User: The target is a bacterial winged helix-turn-helix transcriptional regulator, and the binder is a nanobody. How does the starting design sit on it?

Target: MRAALDITCIYMYLRVQGKFMKLQSLPCYCATVRQVARAVTVLYEELLADSGLHATQYTALQVLDSVPNLTTTELAEAIGIDQTTATRTLALIRKGGLAIDTVGDDRRQRRWVLTAEGQARLRKLRPTWEAAQEAFEKRLGRAQAMALKKASYLAASRLTSS

Starting design: QVQLVESGGGSVQAGGSLRLSCAASGTGSILDIFGWFRQAPGKEREGVAALNAIADSTYYADSVKGRFTVSLDNAKNTVYLQMNSLKPEDTALYYCAAGFGFDFRILSPRNYYYWGQGTQVTVSA

Backbone model:
Amino acid sequence: MRAALDITCIYMYLRVQGKFMKLQSLPCYCATVRQVARAVTVLYEELLADSGLHATQYTALQVLDSVPNLTTTELAEAIGIDQTTATRTLALIRKGGLAIDTVGDDRRQRRWVLTAEGQARLRKLRPTWEAAQEAFEKRLGRAQAMALKKASYLAASRLTSS
Amino acid sequence: QVQLVESGGGSVQAGGSLRLSCAASGTGSILDIFGWFRQAPGKEREGVAALNAIADSTYYADSVKGRFTVSLDNAKNTVYLQMNSLKPEDTALYYCAAGFGFDFRILSPRNYYYWGQGTQVTVSA
Repeated sequence: MRAALDITCIYMYLRVQGKFMKLQSLPCYCATVRQVARAVTVLYEELLADSGLHATQYTALQVLDSVPNLTTTELAEAIGIDQTTATRTLALIRKGGLAIDTVGDDRRQRRWVLTAEGQARLRKLRPTWEAAQEAFEKRLGRAQAMALKKASYLAASRLTSS
Repeated sequence: QVQLVESGGGSVQAGGSLRLSCAASGTGSILDIFGWFRQAPGKEREGVAALNAIADSTYYADSVKGRFTVSLDNAKNTVYLQMNSLKPEDTALYYCAAGFGFDFRILSPRNYYYWGQGTQVTVSA
């Protein structure tokens, strides 16, 4: 298996040489949505790189700040990620001291809350996250960014109902 | 920086109507949720009405259901609160707020990042 090349470097090289393999429109809905998800993820990871958190970790903090005492499964459902990803994400934010799991109220389930440090980190990173939001909007245009967000939420909601 | 400016407050007799406006301006991210909050003297700030522009959902405090309507004009970046059948108990300083988040606890100020200065509504008996 060939080692992965730096996507940014390949992209710039191909454009300079006039041999750019352009992002293609695809016939499959699933593939099309995956193109968007990858492109958005790259953008956010680049803009959040100095934060010490990945985009999924930041989202987990936002959700727990709004809805404390979620189980791992409830967090996974709220975000739309699989159980394994949710478990790994929560373990990392716990290791960083940003969240803890508690047992007190429901002895059969462990439930997650932000620590004081987690709440402070979320507030400190808010301007950085807002800059990522603004970068997305500038690249698409504000009207198209909002339309995509609404259509994506509607689609996810309809496809996961019942 | 997003700035929110309320207008439309004033004095009205019980049974009357007022329409509050909240114009959003400045640079910053497009916001998902918009809420109206109020604070009467000696009382805590409470959520009155809110909408989620992503889910196209609205939510109201029980005390104002059927009398108040929240709406958003995306073209003007303006949120409205139509207040009908006003009661003296509705007298308060009304704040517009905007932020990011979920329908869960949408009437709680927790998810609201930006706040206006407030506009006074006074309802006489």

Advisor: It lies against a mostly helical surface. With each chain numbered sequentially, CDR1 meets the target's E130, E137, R142, M146 and K149, while CDR2 covers M146, K149, K150 and Y153. CDR3 reaches V63, D65, S66, V67, R126, W129 and E130. All structures and effects on binding here come from computational prediction, not measurement.

User: What happens with F104L and S108N in the binder's CDR3? F104 rests on the target's V67, and S108 has no lasting contact.

Advisor: Computed binding goes up, and this becomes the working design. L104 still meets V67, now joined by the binder's R105, while N108 stays free. The smaller leucine may let the loop settle closer, but neither substitution is tested alone.

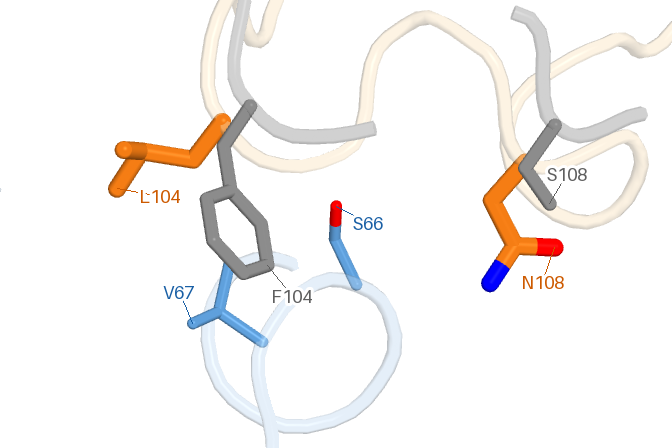
F104L and S108N near the target's S66 and V67, with old side chains gray, new ones orange and target residues blue. Throughout, dashed lines are the polar contacts of just the one model drawn; the text follows the consensus of the predictions, so the two can differ.

User: And D56G in CDR2? D56 forms a salt bridge with the target's K150.

Advisor: That is a predicted loss, so D56 stays. Glycine makes no stable contact, and removing the charge pair probably explains the drop.

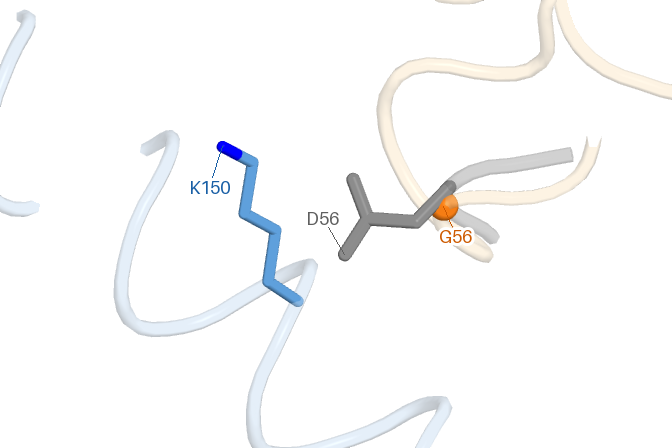
D56G beside the target's K150.

User: A53, also in CDR2, only grazes the target's K150. What does A53Y do?

Advisor: Predicted affinity holds about level, and the working design is unchanged. Y53 lies against the target's M146 and K150, with a backbone hydrogen bond to K150. The ring appears to fit, but extra contact brings no evident benefit here.

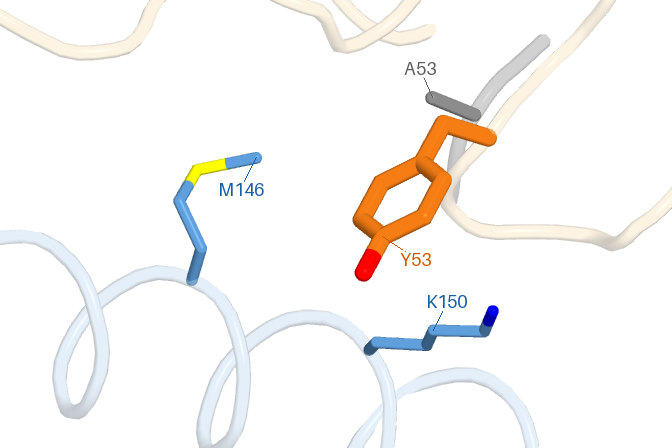
A53Y with the target's M146 and K150.

User: How about D103M, where the CDR3 aspartate has no consistent partner?

Advisor: Computed binding hardly moves, so D103 remains. Methionine reaches the target's Y153, though that contact seems to add little.

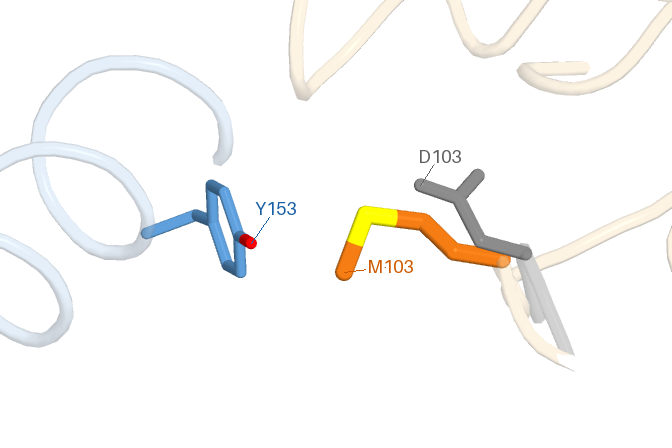
D103M next to the target's Y153.

User: In CDR1, I30 nestles against the target's E137, R142 and M146, with a backbone hydrogen bond to E137, and D32 pairs with K149. What about I30V with D32K?

Advisor: Predicted affinity falls sharply, and the pair is discarded. No reliable bound arrangement emerges. Lysine would put a positive charge beside K149, and valine offers less hydrophobic surface, so either could contribute.

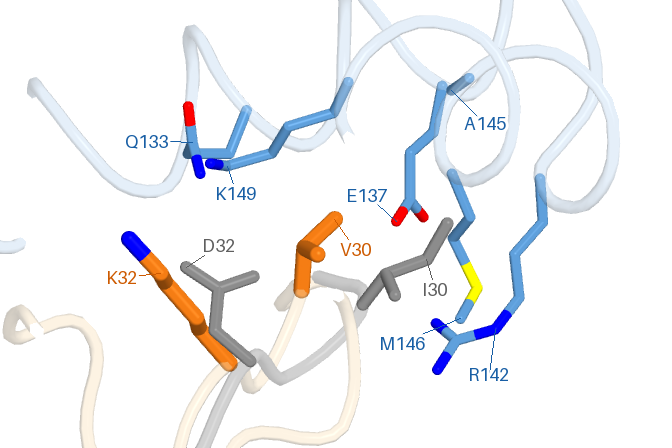
I30V and D32K among the target's Q133, E137, R142, A145, M146 and K149.

User: L31 in the same loop just brushes the target's M146. How does L31P fare?

Advisor: It is computed to be roughly neutral and is not adopted here. Proline also brushes M146, while the binder's I54 loses touch with that residue. The leucine side chain apparently contributes little.

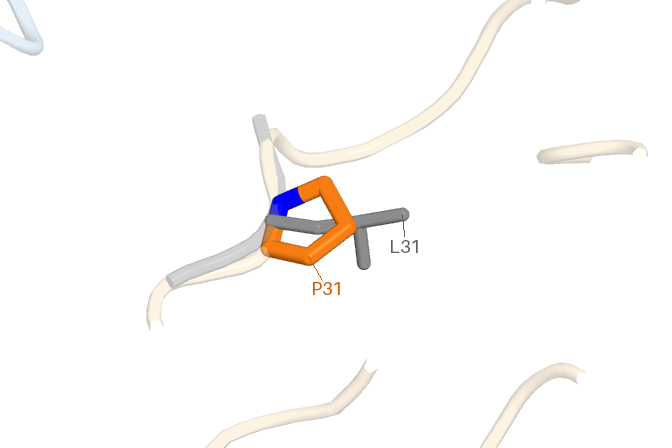
L31P, with no target residue near enough to be drawn.

User: What about F100Y in CDR3, where the phenylalanine leans on the target's W129?

Advisor: It is predicted to boost binding and joins the working design. Y100 keeps W129 and adds packing and a hydrogen bond with the target's E130, while the binder's S29 settles against Q133. The hydroxyl likely suits an aromatic site bordered by an acid.

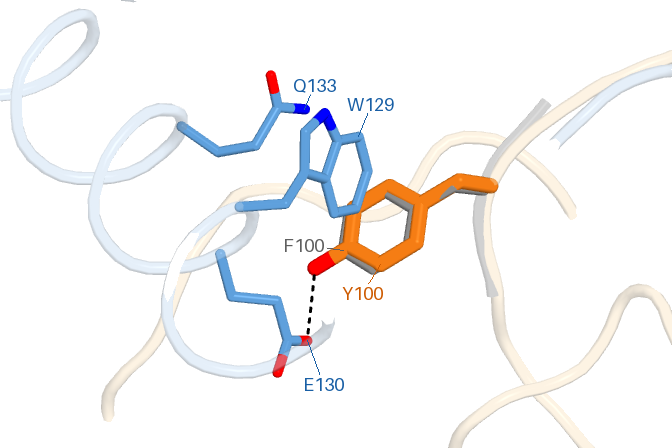
F100Y with the target's W129, E130 and Q133.

User: Suppose I30T and D32N replace the isoleucine against the target's E137, R142 and M146 and the aspartate paired with K149?

Advisor: Computed binding goes down steeply, so both are left out. T30 keeps M146 and the backbone bond and adds a hydrogen bond to E137, but no longer packs against E137 or R142. N32 scarcely reaches K149, and the binder's Y100 loses its bond to E130. The new polar contact probably cannot replace the lost packing and salt bridge.

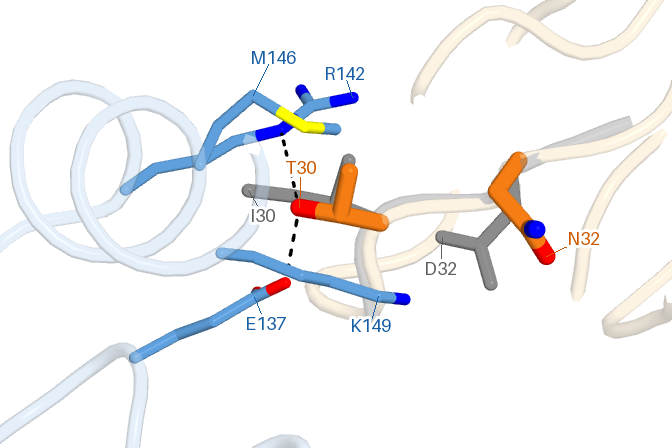
I30T and D32N with the target's E137, R142, M146 and K149.

User: Y113 in CDR3 lies against the target's R126. What does Y113H change?

Advisor: Predicted affinity is essentially the same, and Y113 stays. Histidine also meets R126, suggesting a smaller ring can serve.

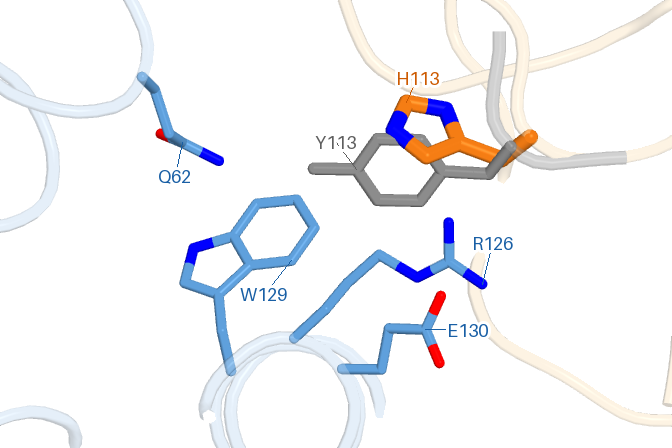
Y113H near the target's Q62, R126, W129 and E130.

User: And I30Y with A55D? I30 sits against the target's E137, R142 and M146, and A55 in CDR2 touches Y153.

Advisor: That is a large predicted loss, and neither is kept. Y30 retains R142, M146 and the backbone bond but stops packing against E137. D55 only skims Y153 and L154, and the binder's Y100 loses its bond to E130. The ring may be too bulky, or the charge unsuited to its nonpolar neighbors.

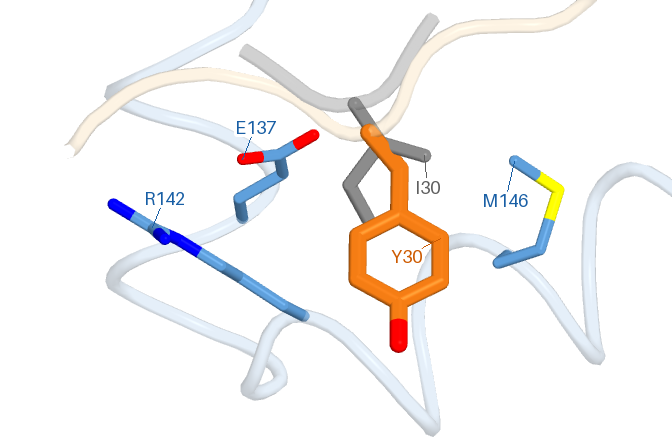
I30Y with the target's E137, R142 and M146.

User: What about I54D? This CDR2 isoleucine contacts the target's M146, K149 and Y153.

Advisor: It is predicted to diminish binding greatly, so I54 stays. The complex has no dependable modelled arrangement. Despite the nearby lysines, this site probably needs a hydrophobic group against their carbon chains and the tyrosine ring.

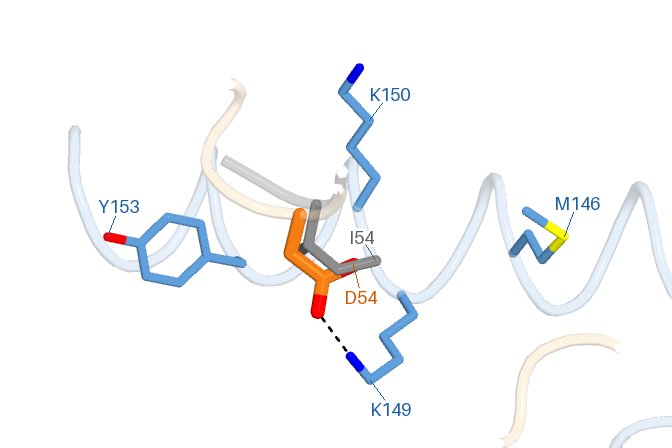
I54D among the target's M146, K149, K150 and Y153.

User: In CDR1, S29 rests on the target's Q133, and L31 lightly touches M146. How do S29D and L31F do?

Advisor: The pair is computed to be strongly unfavorable and is dropped. D29 leaves Q133 and merely grazes R142, F31 still only brushes M146, and the binder's Y100 loses its bond to E130. The target's E130, E134 and E137 may repel the aspartate, though the bulky phenylalanine could also matter.

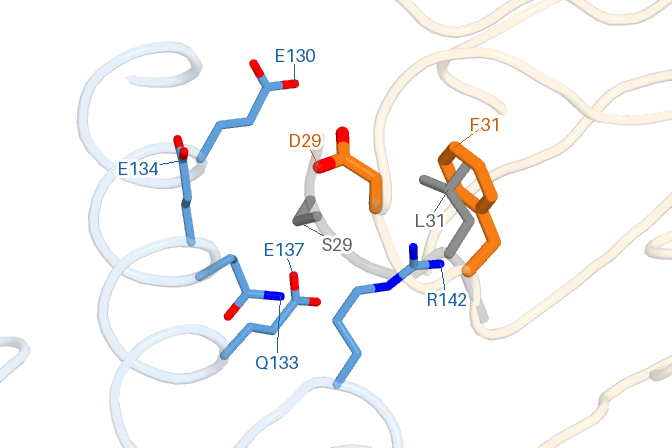
S29D and L31F near the target's E130, Q133, E134, E137 and R142.

User: What if L31P and A53Y come together? The old residues make only glancing contact with the target's M146 and K150, respectively.

Advisor: Predicted affinity rises, and both enter the working design. Y53 again meets M146 and K150, with its backbone bond, and P31 brushes M146. The binder's S29 gains a hydrogen bond to E137 and its R105 reaches P68, while I54 loses M146 and Y100 its bond to E130. Each substitution was about neutral before F100Y, so the gain may depend on their pairing or on that background.

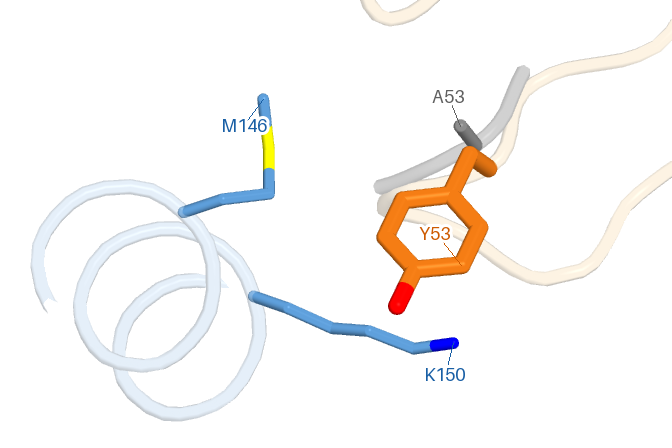
A53Y against the target's M146 and K150.

User: And S29V with Y113G? S29 touches the target's Q133 and hydrogen bonds to E137, while Y113 lies on R126 and W129.

Advisor: Computed binding goes down, leaving the working design as it is. V29 contacts E130, Q133 and E134 but lacks the hydrogen bond, and G113 has no stable partner. Losing either the hydroxyl or the ring could be responsible.

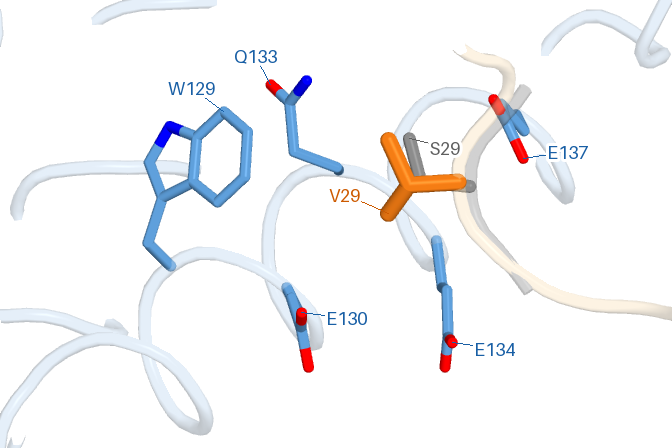
S29V near the target's W129, E130, Q133, E134 and E137.

User: What about I54D with A55V? I54 now meets the target's K149, K150 and Y153, and A55 touches Y153.

Advisor: Predicted affinity falls heavily, and both are rejected. No trustworthy bound arrangement appears. I54D alone had the same effect, so this says little about valine.

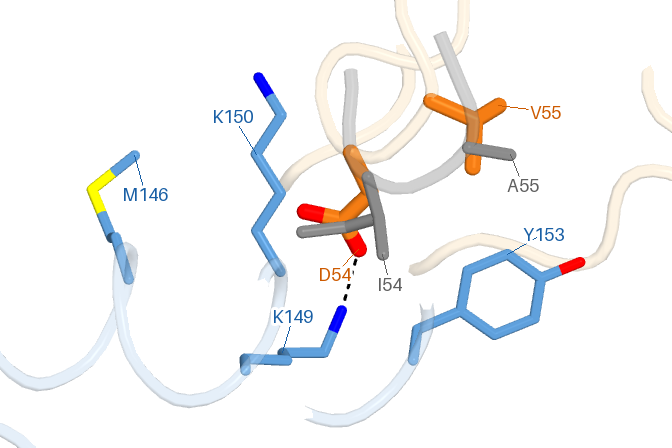
I54D and A55V with the target's M146, K149, K150 and Y153.

User: Which design comes out best overall?

Advisor: The one carrying L31P, A53Y, F100Y, F104L and S108N. Its predicted binding is far above the starting design's, and its interface is modelled with confidence.

Final design: QVQLVESGGGSVQAGGSLRLSCAASGTGSIPDIFGWFRQAPGKEREGVAALNYIADSTYYADSVKGRFTVSLDNAKNTVYLQMNSLKPEDTALYYCAAGYGFDLRILNPRNYYYWGQGTQVTVSA

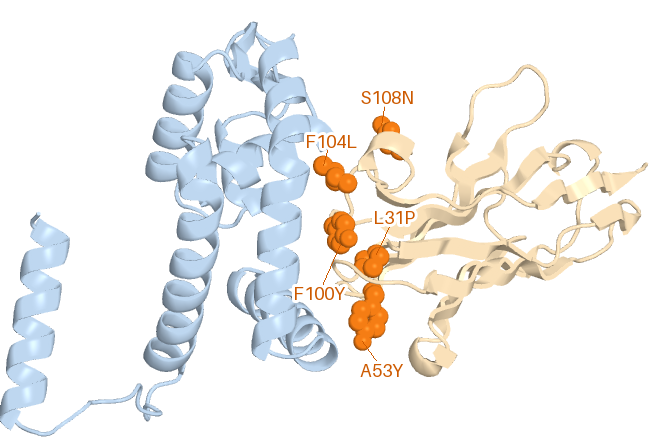
The whole final complex, with the target pale blue, the binder pale orange and side chains that differ from the start as orange spheres.

User: So what does this target want from a binder?

Advisor: The predictions favor hydrophobic I30 and I54 against the target surface running from E137 to Y153, flanked by acidic D32 and D56 pairing with K149 and K150. They also favor small, polar S29 near E137, and P31 together with Y53, whose ring covers M146 and K150.

In CDR3, they favor tyrosine at 100 against the target's W129, a ring at 113 against R126, and leucine at 104 beside V67, tested only with N108. The binder's F102, R110 and N111 hold the V63, D65 and S66 patch, but are never varied.

They argue against aspartate at binder position 54 and against stripping the acid from 56. With less certainty, because these substitutions come in pairs, they also disfavor replacing I30 or D32, placing an acid at 29 or 55, and removing the ring at 113.